# Substitutions in a minibinder against a DUF1476 protein

The target is a DUF1476 domain-containing protein from Rhizobiaceae.

Target sequence: MADFRDRKKAMEDQYFQDAERTLKLKSRHDRLLAKWIAGLIGRDDVAGYADEITDARFKGGGDAGVLSKALADLQAAGHSISEQDVAAKMREFTVEAAEQL

Starting binder: NFDIKLLLLIIFAIKEFLENSKSISSYTKKKMFKALAKVKKKIISKKGKNYKDLRKEIKKIIKKFMSPEDRIELALALMQ

Predicted starting complex, target first:
């Protein structure tokens, strides 16, 4: 019983440690993605745009919210980029963000 | 070493989780919002607190008000 309680506490601590690491990774990813998109759509306030991308993450169900906003912003600026192409860029930036950990 | 800015992001994510939660009472949500706002003020003011202390305060709030099941669901939601 004591061993089970210690394992459960360790598991919960691991979940939160993993969540913190993931949020750091996602934050780096969102900044990279925002920089790329800001250049394509002519947005000078890159830091502000990165905040908008991160907001889409938390309000839109994670990566799905980010993808939807990114696609909408690119299409509104006249780019014919596909959802598949944006998802591929997101995977590339995820790898790049992980290399910075 | 986690960035202090990461703690602001964690607080924002917790608030979004609470807004969408159906298992946590409105009373508990209000108490958590109030407690998290105090930690956010400490982060913004940059007065007297390091990352470790502020992280611990956030974890105490989660532990005080959320069931073990809700805490795991929060962690999983943060990993989306």
């Amino acid at each position: 019983m004591a061993d089970f309680r210690d394992r459960k506490k360790a598991m919960e601590d691991q979940y939160f440690q993993d969540a913190e690491r993931t949020l750091k990774l996602k934050s780096r990813h969102d900044r990279l993605l925002a920089k790329w998109i800001a250049g394509l759509i002519g947005r000078d306030d890159v830091a502000g745009y990165a905040d908008e991308i991160t907001d889409a993450r938390f309000k839109g169900g994670g990566d799905a919210g980010v993808l939807s906003k990114a696609l909408a912003d690119l299409q509104a600026a006249g780019h014919s980029i596909s959802e598949q192409d944006v998802a591929a860029k997101m995977r590339e930036f995820t790898v790049e963000a992980a290399e910075q950990l | 070493n986690f960035d202090i800015k990461l703690l602001l992001l964690i607080i924002f994510a917790i608030k979004e989780f609470l807004e969408n939660s159906k298992s946590i009472s409105s009373y508990t949500k209000k108490k958590m919002f109030k407690a998290l706002a105090k930690v956010k003020k400490k982060i913004i003011s940059k007065k007297g607190k390091n990352y470790k202390d502020l992280r611990k305060e956030i974890k105490k709030i989660i532990k005080k008000f959320m069931s073990p099941e809700d805490r795991i669901e929060l962690a999983l939601a943060l990993m989306q």

Every structure here is a computer model, and every outcome is predicted from such models rather than measured.

## Round 1: P68Y

P68Y comes out ahead of the starting design in the prediction and becomes the incumbent. The proline, in binder helix 4, only grazes target K8 and E12. Tyrosine packs against both and hydrogen-bonds to the K8 backbone, while binder L76 gains contact with target Y15. The ring's reach and polar tip probably explain the gain.

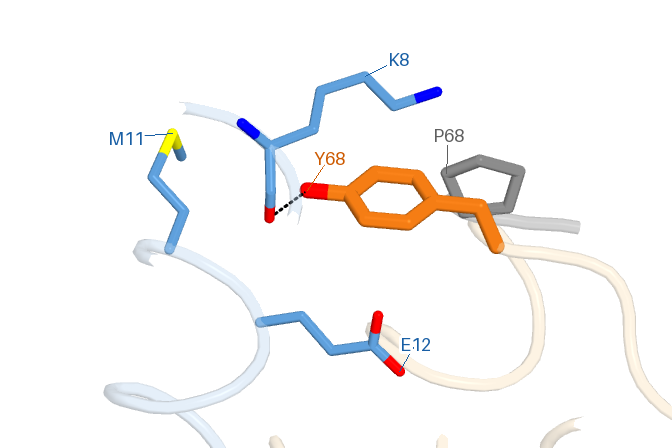
P68Y beside target K8, M11 and E12, with the old side chain gray, the new one orange and target residues blue. In every panel, a dashed line is a polar contact in that particular model; the description keeps to bonds found in a majority of the models.

## Round 2: L6I

L6I finishes level with the incumbent, so leucine stays. In binder helix 1, leucine lies against target L23 and K24, whereas isoleucine keeps only K24. Losing that L23 contact seems to cost little.

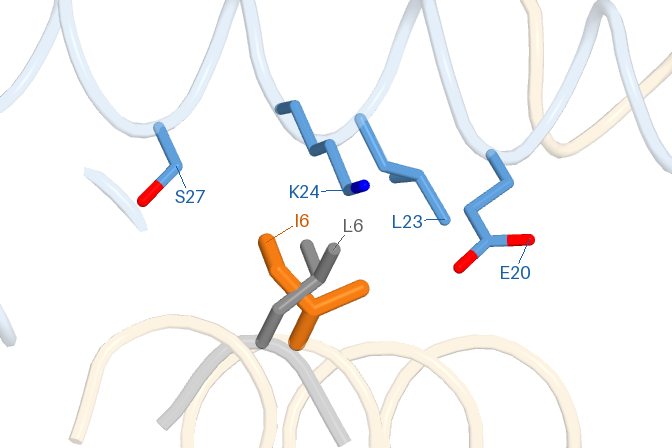
L6I with target E20, L23, K24 and S27.

## Round 3: Y68E+L76F

Y68E+L76F falls behind in the prediction and is dropped. Glutamate forms a salt bridge with target K8 but gives up the tyrosine's packing and hydrogen bond. Phenylalanine loses the leucine's hold on target Y15, and binder I72 leaves target E12, although binder F2 gains target E20. Thinner packing along helix 4 is a plausible cause, and either substitution could be responsible.

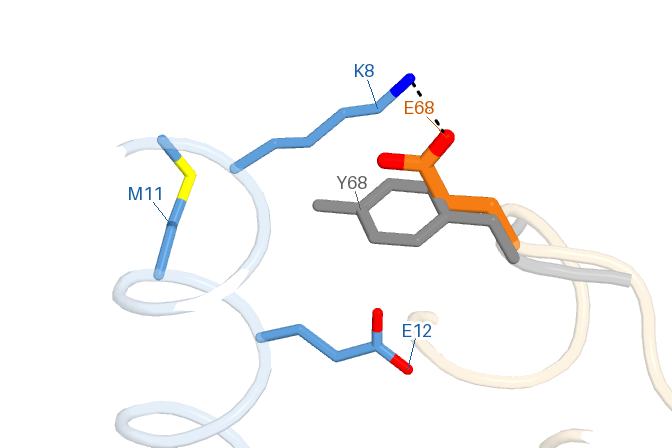
Y68E with target K8, M11 and E12.

## Round 4: Q80K

Q80K leaves the prediction essentially unchanged and is not kept. The binder's terminal glutamine makes a backbone hydrogen bond with target R57, while lysine merely brushes target R57, G62 and D63. That bond appears dispensable.

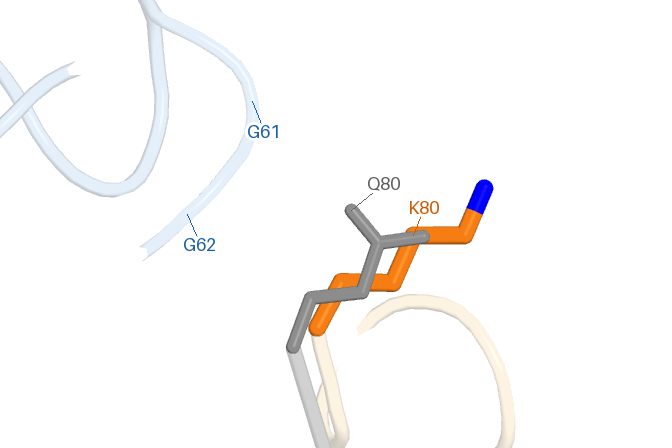
Q80K near target G61 and G62.

## Round 5: K63G+Q80M

K63G+Q80M ties with the incumbent, which stands. Binder position 63, in helix 3, has no lasting target contact with either side chain. At the terminus, methionine trades the hydrogen bond with target R57 for packing against target G61, with no evident net benefit.

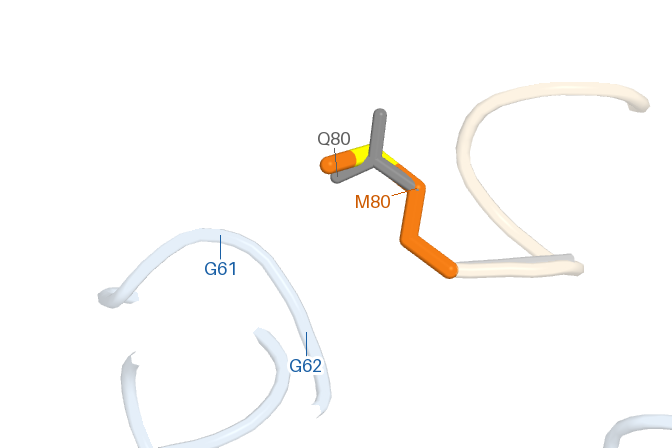
Q80M near target G61 and G62.

## Round 6: L78D

L78D comes out far behind in the prediction and is rejected. The helix 4 leucine rests on target A19, but the aspartate variant cannot be placed reliably on the target, so its contacts are unknown. A likely problem is the cost of stripping water from a carboxylate against a nonpolar surface.

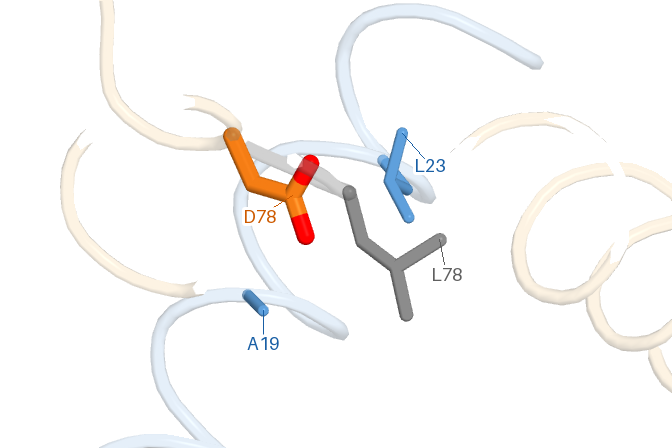
L78D with target A19 and L23.

## Round 7: L9M+R55K

With L9M+R55K the prediction holds steady, and neither substitution is retained. Binder L9 touches target L23 and F58, while the flexible methionine spreads across target K26, S27, T54 and F58. In helix 3, lysine preserves the arginine's salt bridge to target E20 and also packs against it, and binder Y51 adds a hydrogen bond there. The contacts do not explain why this richer interface brings no gain.

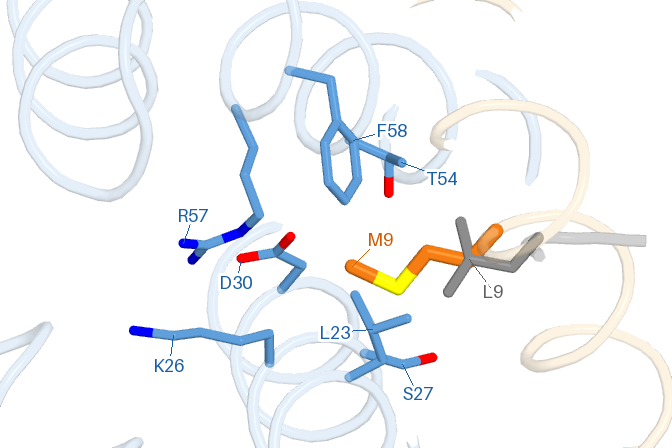
L9M among target L23, K26, S27, T54 and F58.

## Round 8: M79E+Q80E

M79E+Q80E trails in the prediction, leaving the incumbent in place. Binder M79 covers target D18, A19 and T22, and glutamate keeps only the latter two. Both glutamates make backbone hydrogen bonds with target K26, but the bond to target R57 goes, as does binder F12's contact with target D55. Negative charge near target D18 may be unfavorable, though the pair leaves the cause unresolved.

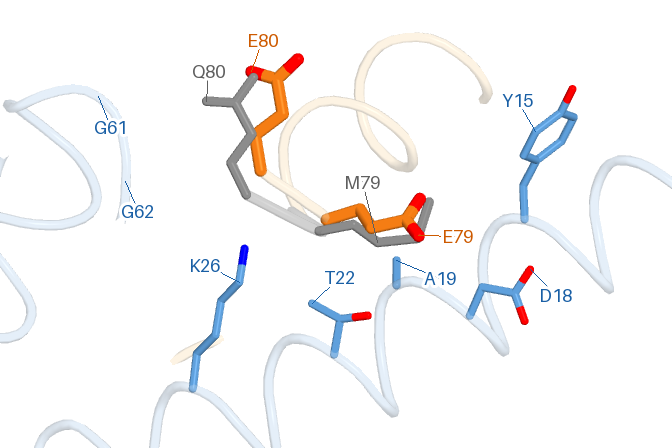
M79E+Q80E with target D18, A19, T22, K26 and G61.

## Round 9: I10F+F12K

The prediction puts I10F+F12K ahead, and both helix 1 substitutions enter the incumbent. Binder I10 only skims target E20 and L23, whereas phenylalanine settles against L23. Binder F12 lies against target D55 and F58, and lysine keeps the F58 packing while forming a salt bridge with D55. Binder K59 also gains a salt bridge to target E20. Lysine's hydrocarbon stem and charged tip seem well matched to a ring beside an acid, but the gain belongs to the pair.

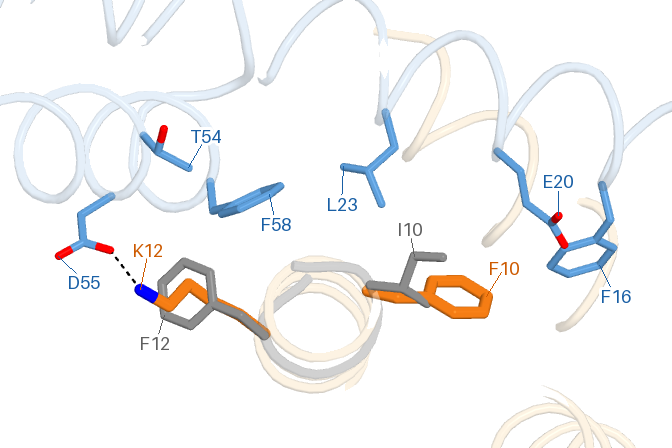
I10F+F12K with target F16, E20, L23, T54, D55 and F58.

## Round 10: F2R+F10I

F2R+F10I comes out even and is set aside. In the binder's N-terminal loop, F2 lies on target E20 and K24, while arginine finds no stable partner. Restoring isoleucine shifts position 10 from target L23 to E20. Binder K59 loses its bridge to E20, binder R55 packs there, and binder Q80 picks up target R57 and G61. The tie hints that binder K12 matters more than F10 in round 9, although these rearrangements could mask a loss.

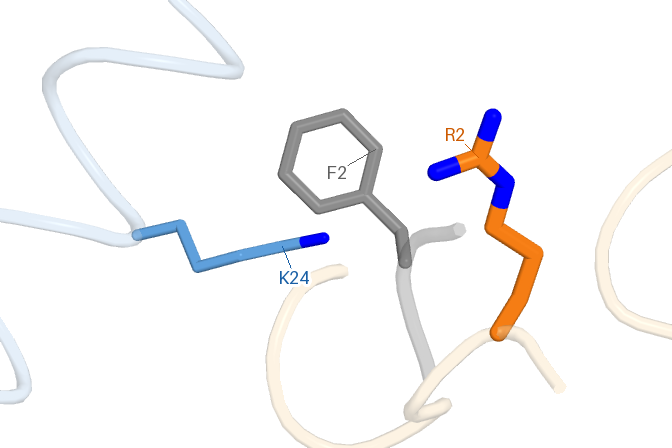
F2R near target K24, with the old binder superimposed on the new pose.

## Round 11: K46P

K46P makes no appreciable difference to the prediction, and lysine remains. Neither residue engages the target consistently from this binder loop, which apparently tolerates proline's restricted backbone.

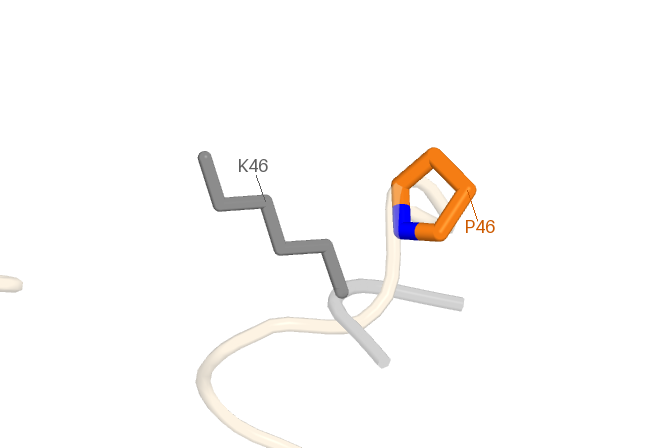
K46P, with no target residue near enough to show.

## Round 12: M79Y

M79Y lands far behind in the prediction and is discarded. Tyrosine keeps the methionine's packing with target D18 and T22 and adds a hydrogen bond to D18, but loses target A19. A rigid ring may fit this surface less well than a flexible chain, though the contacts hardly account for so large a drop.

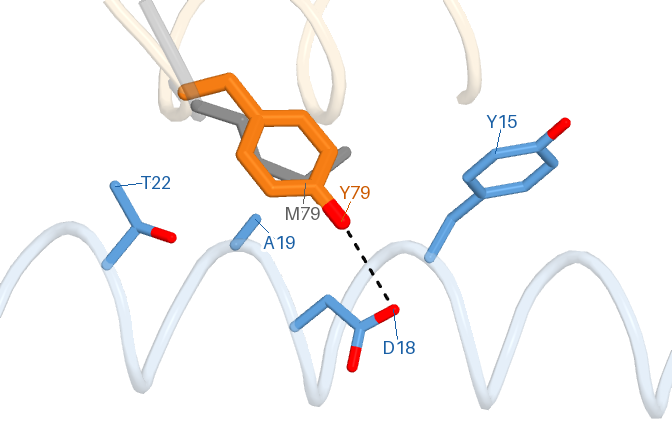
M79Y with target Y15, D18, A19 and T22.

## Round 13: L78I

L78I moves ahead in the prediction and is carried forward. Where the incumbent's leucine contacts target A19, isoleucine contacts both A19 and L23. Binder Q80 gains a backbone hydrogen bond with target K26, while binder M79 lets go of target T22. Since the two side chains are the same size, the advantage probably comes from shape, with isoleucine branching closer to the backbone.

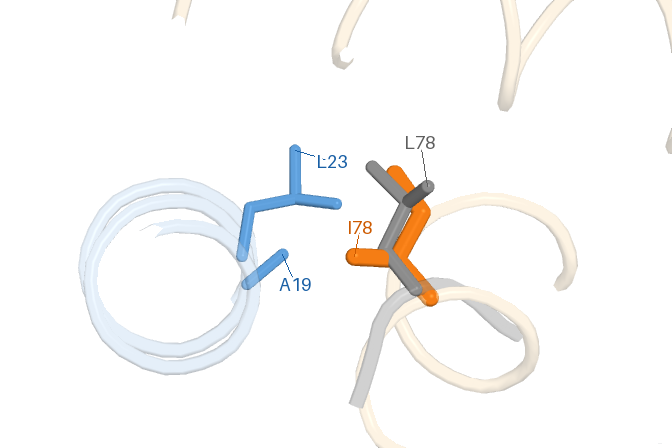
L78I against target A19 and L23.

## Round 14: I78Y

I78Y puts the design far behind in the prediction, so isoleucine stays. Tyrosine leaves target A19 and L23 for target F58, and binder Q80 loses its bond to target K26. Taken with L78D, this suggests a site that needs a side chain both nonpolar and modest in size.

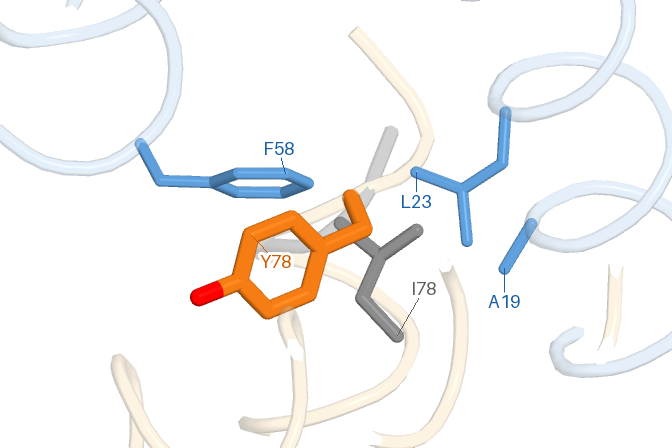
I78Y with target A19, L23 and F58.

## Round 15: A37G+M79R

A37G+M79R comes out behind in the prediction and is not adopted. Arginine keeps the methionine's packing with target D18 and A19 and adds a salt bridge to D18, while binder F2 shifts from target K24 to E20. Binder position 37 has no persistent target contact before or after. These contacts offer no clear explanation. Glycine may destabilize binder helix 2, or arginine's charge may be costly to bury.

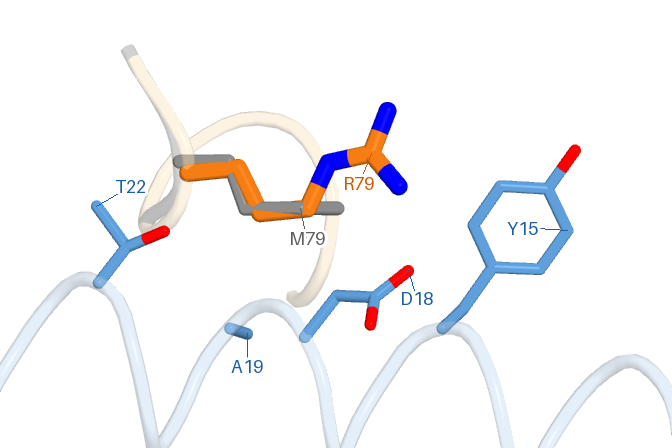
M79R with target Y15, D18, A19 and T22.

## Round 16: F2W

F2W draws level in the prediction, and the incumbent keeps phenylalanine. Here binder F2 touches only target K24, while tryptophan extends over E20 and L23 as well. Binder L9 gains target S27, but binder F10 loses target F16, so the changes may offset each other.

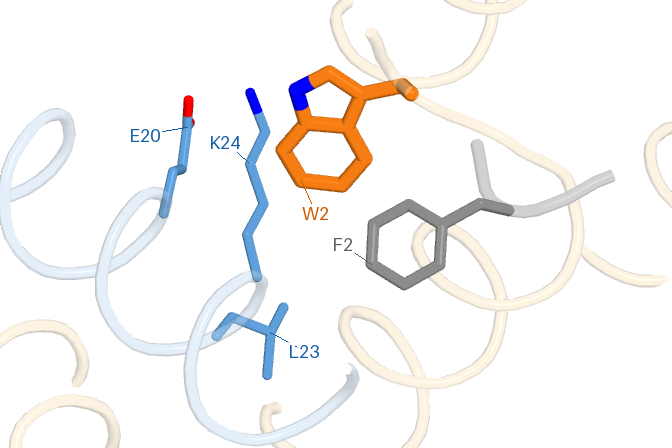
F2W with target E20, L23 and K24, the old binder superimposed on the new pose.

## Round 17: K5F+L9M

K5F+L9M comes out far ahead in the prediction and becomes the incumbent. Binder K5 has no settled contact, whereas phenylalanine reaches from helix 1 to target S27, R31, A50 and T54. Binder L9 touches only target F58 here, and methionine adds L23, K26, S27 and T54. Binder D3 gains a salt bridge with target R31, binder K12 hydrogen-bonds to the target D51 backbone, and binder F2 regains target E20.

Because L9M brings no gain alongside R55K in round 7, the new ring is a tempting explanation. K5F is never tested alone, however, and these two residues, a helical turn apart, may work together.

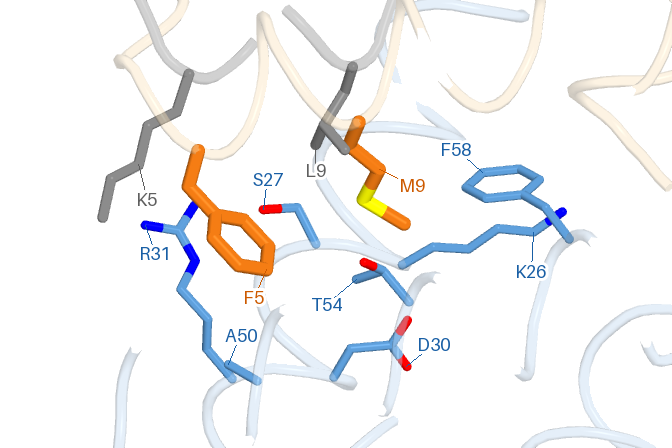
K5F+L9M among target K26, S27, R31, A50, T54 and F58.

## The resulting design

The best design carries K5F+L9M+I10F+F12K+P68Y+L78I. It finishes far ahead of the start in the prediction, with a confidently modelled interface.

Final binder: NFDIFLLLMFIKAIKEFLENSKSISSYTKKKMFKALAKVKKKIISKKGKNYKDLRKEIKKIIKKFMSYEDRIELALAIMQ

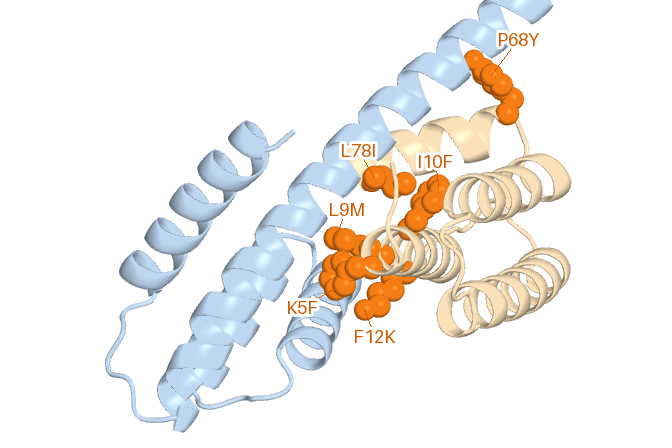
The whole final complex, with the target pale blue, the binder pale orange and side chains that differ from the start as orange spheres.

## What this target wants from a binder

On binder helix 1, the predictions favor broad nonpolar packing. An aromatic F5 together with a flexible M9 covers the surface around target S27, T54 and F58. Binder F10 on target L23 is favored in combination with K12, whose stem lies on target F58 and whose charge pairs with target D51 and D55. On helix 3, basic residues at binder 55 and 59 meet target E20.

On helix 4, the predictions favor tyrosine at binder 68 against target K8 and E12, and compact, nonpolar isoleucine at 78 against target A19 and L23. They also support keeping binder L76 on target Y15 and binder M79 on target D18 and A19.

The clearest things to avoid are aspartate at binder 78 and tyrosine at 78 or 79. Charged residues at 79, glutamate at 68 and phenylalanine at 76 are suspect too, though each is tested only in a pair. The substitutions tried at binder 2, 6, 46, 63 and 80 offer no predicted gain, and a new salt bridge or hydrogen bond is no guarantee of one, especially where existing packing is lost.